The target is a PIN domain nuclease from a Verrucomicrobiota bacterium, possibly one domain of the full protein. The site spans several helices and adjoining loops, mixing hydrophobic and charged side chains.

Target sequence: MATTRARRVGMTGLLDTNVALYLLGGRLAARLPTGSYGVSVITEMELLAWPSLTTEEEKKVRQFLGQLVICELTPTIRARAVQLRREQHLKLPDAVVCATAMEFGVELWTNDTTLAKVPGLACRAVNLLA

Starting minibinder, 70 residues: QTIDELEDEFVKAYLSDNPNKNIKRVFRKFLRAAKKIDDPEERAYAINVMAQYGPRPYTEEEVERMIDAQ

Computed backbone of the complex, before any changes:
Amino acid sequence: MATTRARRVGMTGLLDTNVALYLLGGRLAARLPTGSYGVSVITEMELLAWPSLTTEEEKKVRQFLGQLVICELTPTIRARAVQLRREQHLKLPDAVVCATAMEFGVELWTNDTTLAKVPGLACRAVNLLA
Amino acid sequence: QTIDELEDEFVKAYLSDNPNKNIKRVFRKFLRAAKKIDDPEERAYAINVMAQYGPRPYTEEEVERMIDAQ
């Protein structure tokens, strides 16, 4: 029987933390194609964990994150991340991000060429402003 | 500490009214400051932060060369 996975969200792609930072900072040379983009909960935590955020700065971070799909660390994603870490020798945060993109069936937007070599993962790089 | 200040200044730059300009300013400031870091662990951390938050996706090797060229 062919397995049809219902798309959880019509998500266009997953951003790794660095691409999310480039987007937040207005560093991308071209706008992302029209669509719905997400980040792992790991990325959400990294951005909100910045020490010394003022109330105004935290509001900006939360507004930015509110425009993204926040992908939770589900048991299925955890299991795949563990497998990727063991087989591909990825640091755990990278393994989680890769596993998340694979579970959603979307491209991972990343400039990290090591991640582009992960079997079963489609990656897309971005260009930055000079 | 220089390390604490470095990450905080990048965060402020990313959240500022003109992130493109301010990220570049912070990066250049800390290129010069990092040349003065004697502690290898502190220097390695500074290189890592600058590569991660910098104005372009520089490698750590590229950042180190830019520091040495100061």

All structures and binding changes here are computed, not measured in the lab.

At the start, the binder's first helix lays Val11 against target Trp50, Tyr14 against Leu21, and Leu15 against a patch including Leu24 and Val61, while its Lys12 pairs with target Glu57. Helix 2 meets target Gly25 and Arg27, and helix 3 sets Tyr53 against target Leu21 and Trp50.

## Mutant 1: Y14H and P57K

Together, Y14H and P57K seem to hurt predicted binding. Histidine shrinks the helix 1 ring facing target Leu21 and Gly25, and lysine replaces a rigid loop proline beside target Leu128. The mutant cannot be placed reliably, so its contacts are unknown, and the starting design remains the current lead.

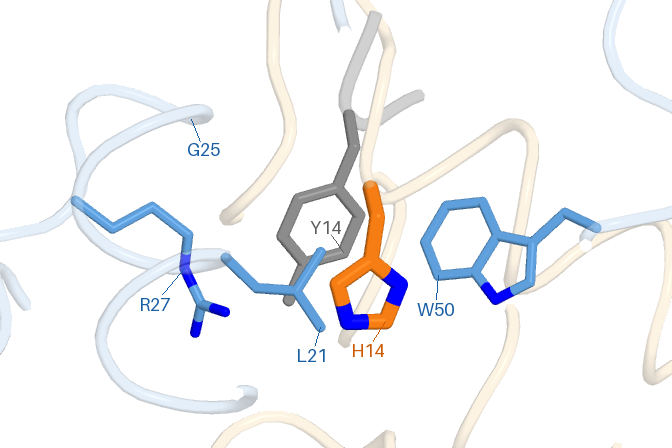
Y14H, with the old side chain gray, the new one orange, and target Leu21, Gly25, Arg27 and Trp50 blue. Throughout, dashed lines are the polar contacts of just the one model drawn; the text goes by what most predictions agree on, which may be fewer bonds.

## Mutant 2: P57K

P57K alone produces weaker predicted binding and is dropped. Again no dependable pose emerges. In this background, the loop may need proline's stiffness or its contact with target Leu128.

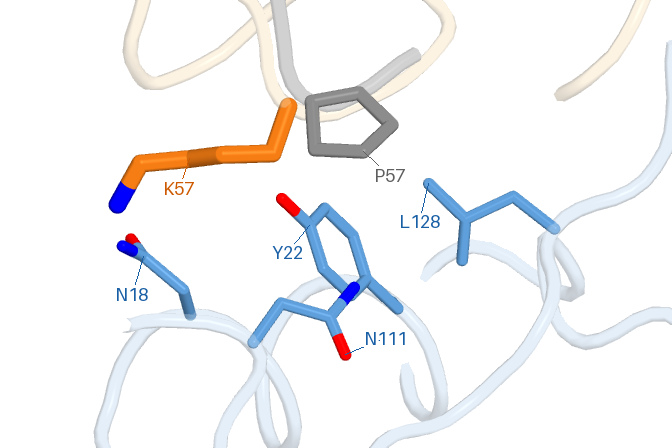
P57K laid onto the earlier pose, near target Asn18, Tyr22, Asn111 and Leu128.

## Mutant 3: V11G and Y14H

The V11G, Y14H mutant looks like a better binder in the model and becomes the current lead. Binder Gly11 only grazes target Trp50, and His14 keeps target Leu21 but not Gly25. Binder Asp8 gains a hydrogen bond to the target's Ser52 backbone, while Lys24 and Tyr53 lose theirs to target Ala130 and Trp50. Smaller side chains may let helix 1 settle differently, though neither replacement can be credited alone.

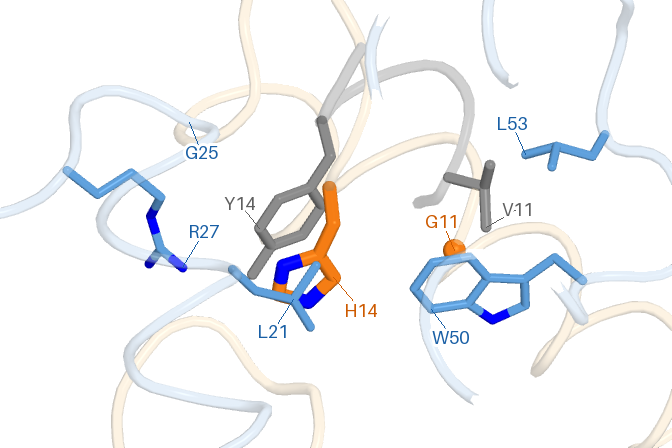
V11G and Y14H near target Leu21, Gly25 and Trp50.

## Mutant 4: L15F and Y53H

The expected effect of L15F with Y53H on affinity is strongly detrimental. No trustworthy complex results. Phenylalanine may crowd the space Leu15 fills against target Glu57 and Val61, or histidine may cover target Leu21 and Trp50 less well than tyrosine.

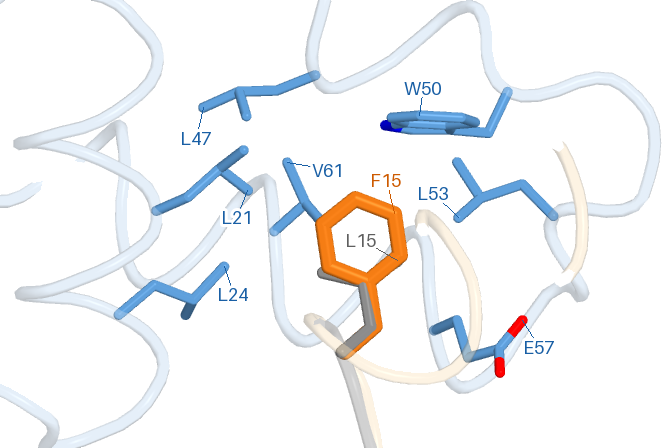
L15F among target Leu24, Trp50, Leu53, Glu57 and Val61.

## Mutant 5: K12Q

K12Q appears to hurt modelled binding. Binder Lys12 forms a salt bridge with target Glu57 and a hydrogen bond to the Ser52 backbone, whereas neutral glutamine merely brushes Glu57. Those losses probably outweigh a new contact between binder His14 and target Trp50.

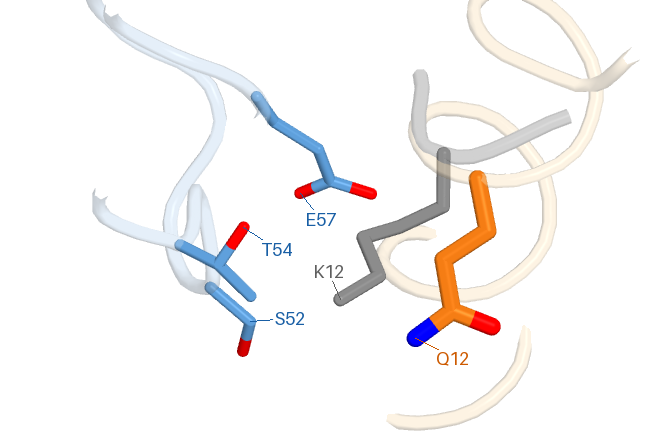
K12Q beside target Ser52, Thr54 and Glu57.

## Mutant 6: Q52V

Q52V gives much weaker predicted binding, with no reliable placement. In the current lead, Gln52 of helix 3 hydrogen-bonds to target Asn18 through its backbone. Valine has the same backbone groups, but its β-branching suits helices poorly and may disturb their position.

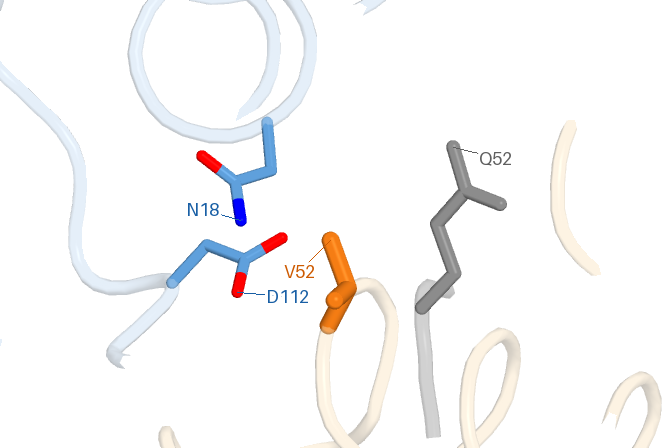
Q52V near target Asn18 and Asp112.

## Mutant 7: P57K

Made alongside the retained Gly11 and His14, P57K is predicted to bind better than the current lead and is carried forward. Here the loop proline rests on target Asn111 rather than Leu128. Lysine keeps that contact, adding a salt bridge to target Asp112 and a backbone hydrogen bond to target Tyr22. The same replacement fares worse in the starting design, so the helix 1 changes may have altered what this loop can reach.

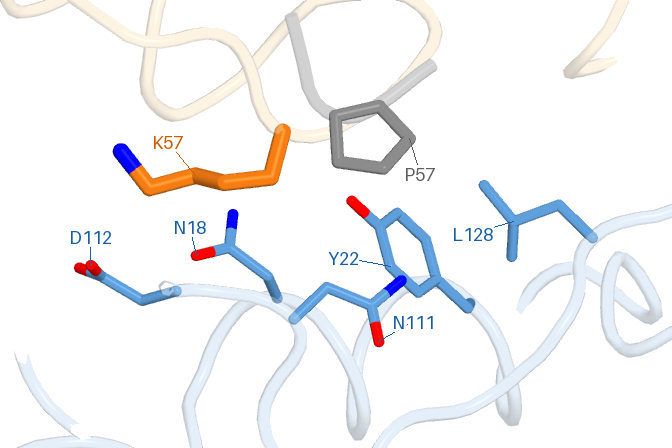
P57K near target Tyr22, Asn111, Asp112 and Leu128.

## Mutant 8: N48E

The computed effect of N48E on affinity is beneficial, and it joins the current lead. On helix 3, Asn48 hardly reaches target Lys91, but the longer, negative glutamate forms a salt bridge with it, the likely source of the gain. Binder Gln52 also adds a hydrogen bond to target Asn18.

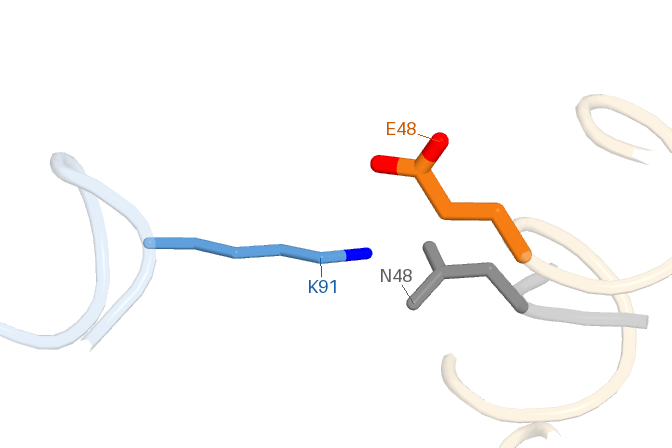
N48E beside target Lys91.

## Mutant 9: L15M and Y53L

L15M with Y53L seems to hurt predicted binding badly. Binder Met15 keeps target Lys60 and Val61 but trades Glu57 for Trp50 and Leu53. The binder's own Leu53 holds target Trp50 and loses Leu21. Removing a ring that spans both is a plausible cost, although methionine could also be responsible.

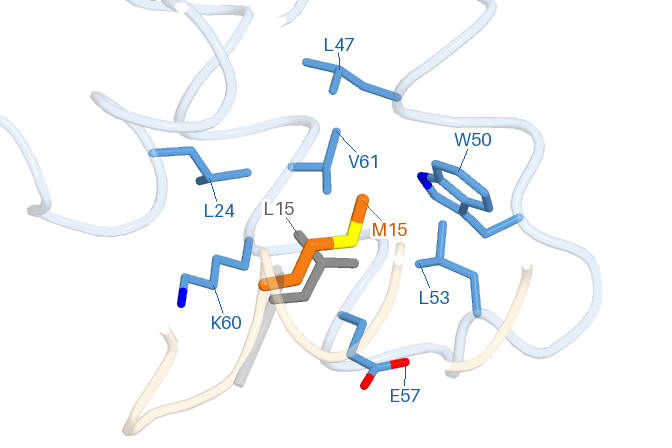
L15M among target Trp50, Leu53, Glu57, Lys60 and Val61.

## Mutant 10: D4N and K24P

D4N and K24P produce far weaker modelled binding, leaving the pose uncertain. Binder Asp4 has no lasting target contact and Lys24 only skims target Ala130, so contacts explain little. Proline may disrupt helix 2, but it is not tested alone.

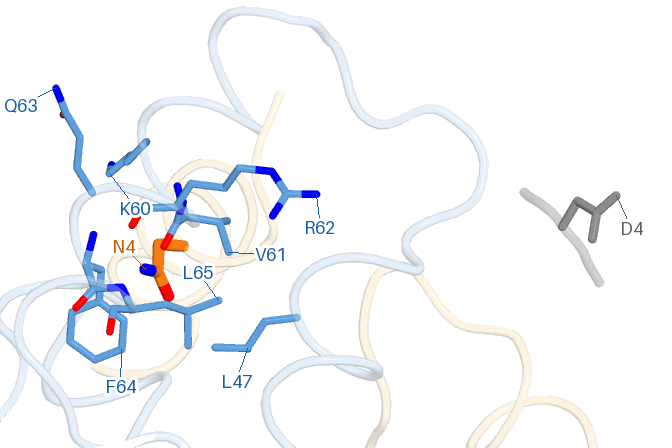
D4N laid onto the earlier pose, with target Leu47 and Lys60 through Leu65.

## Mutant 11: F10L

The F10L mutant looks like a better binder in the prediction and becomes the current lead. Phe10 on helix 1 only grazes target Trp50, and leucine makes no persistent contact, so the benefit is probably indirect. Binder Lys12 gains packing and a further hydrogen bond with target Ser52, and Leu15 shifts from target Glu57 to Leu24. Meanwhile binder Glu7 leaves target Pro51, and Asn20 loses its hydrogen bond to the target's Ala130 backbone.

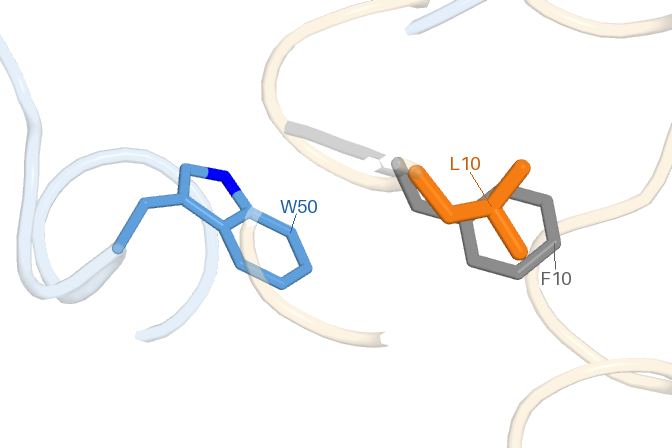
F10L near target Trp50.

## Mutant 12: K57L

No real effect on affinity is expected from K57L, so lysine stays. Leucine preserves the loop's backbone hydrogen bond to target Tyr22 and its contact with Asp112, though not Asn111, and binder Glu48 loses its packing against target Lys91. The salt bridge to Asp112 is already absent from the current lead, which may explain why the charge is dispensable.

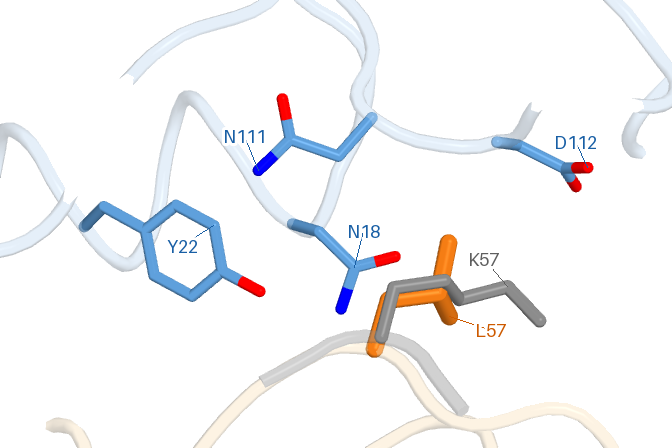
K57L near target Tyr22, Asn111 and Asp112.

## Mutant 13: I23V

I23V seems not to matter for predicted binding and is not kept. The shorter side chain on helix 2 no longer reaches target Arg27, suggesting that this contact contributes little.

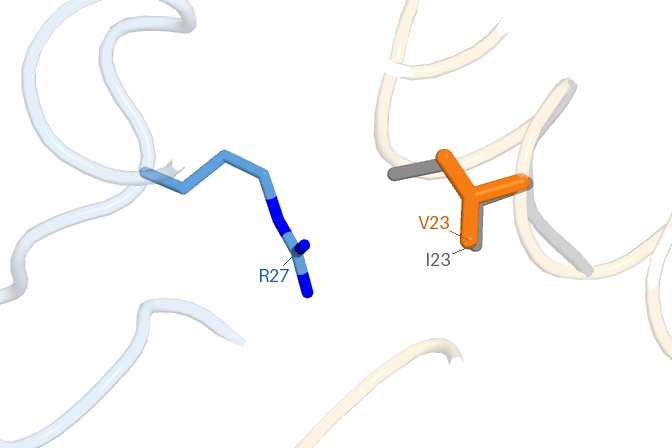
I23V beside target Arg27.

## Mutant 14: E7R and E60Q

E7R with E60Q leaves computed binding essentially unaltered, and neither is retained. Binder Arg7 lies against target Trp50 more fully than glutamate does. On helix 4, Gln60 gives up a salt bridge to target Lys91, which also loses packing from binder Glu48. Gain and loss may cancel, or both may be small.

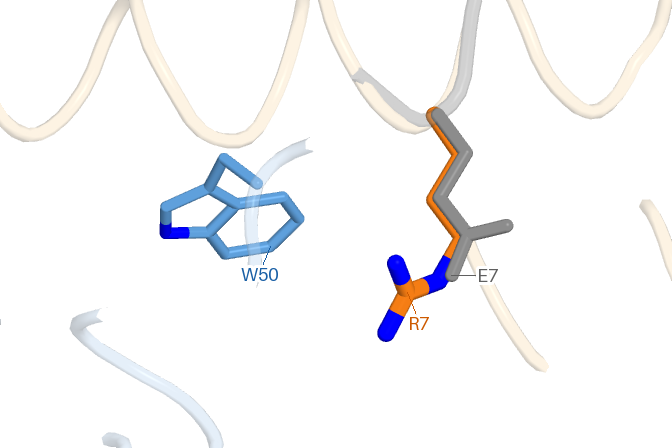
E7R beside target Trp50.

## Mutant 15: P19H

The P19H mutant is modelled as a far worse binder than the current lead, with no convincing pose. Pro19 on helix 2 sits against target Gly25 and Arg27. Histidine may be too bulky there, or the helix may depend on proline's backbone restraint.

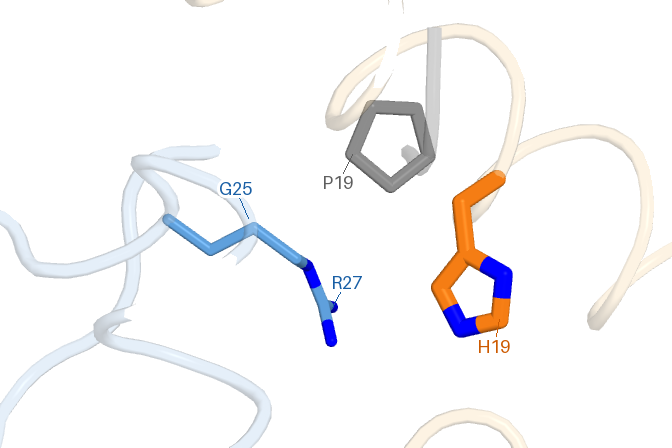
P19H laid onto the earlier pose, beside target Gly25 and Arg27.

## Mutant 16: K12A and Y53F

The predicted effect of K12A with Y53F is severely detrimental. Binder Phe53 still covers target Leu21 and Trp50, but Ala12 loses the salt bridge to target Glu57, the hydrogen bonds to Ser52 and the contact with Trp50. Smaller packing changes occur elsewhere. Given K12Q, the missing lysine is the likelier cause, though the tyrosine hydroxyl may also matter.

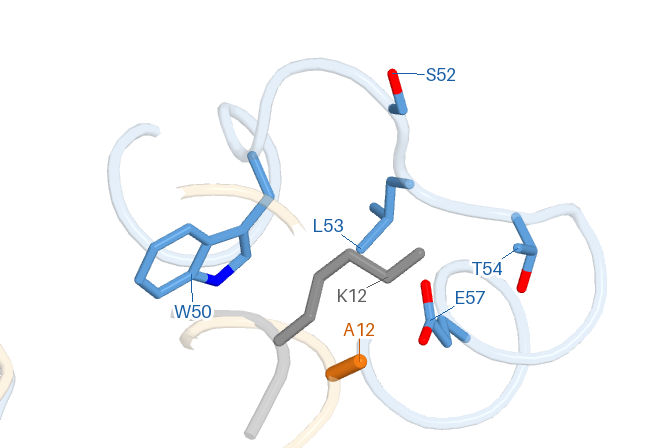
K12A near target Trp50, Ser52 and Glu57.

## What the target wants

The best design is mutant 11, which carries F10L, V11G, Y14H, N48E and P57K. It has a confidently modelled interface and is predicted to bind far better than the start.

Final sequence: QTIDELEDELGKAHLSDNPNKNIKRVFRKFLRAAKKIDDPEERAYAIEVMAQYGPRKYTEEEVERMIDAQ

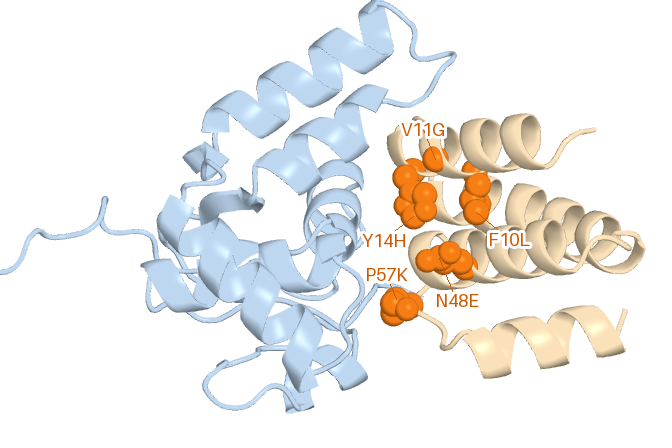
The final complex, with the target pale blue, the binder pale orange and side chains that differ from the start as orange spheres.

On binder helix 1, the predictions favor a long, positive side chain, Lys12, reaching target Glu57 and Ser52, with Asp8 also bonding to that serine. They prefer less bulk nearby, with Leu10 and the Gly11, His14 pair. Binder Leu15 and Tyr53 cover the target's hydrophobic Leu21, Leu24, Trp50 and Val61, though neither is tested alone. Elsewhere they favor compact Pro19 against target Gly25 and Arg27, polar Gln52 at target Asn18, and acidic Glu48 facing target Lys91.

Binder positions 7, 23 and 60 appear more tolerant, and position 57 accepts lysine or leucine in the remodelled design, both keeping a backbone hydrogen bond to target Tyr22. The predictions argue against neutralizing Lys12, placing valine at 52 or histidine at 19, replacing Leu15 and Tyr53 together, and probably introducing proline within helix 2.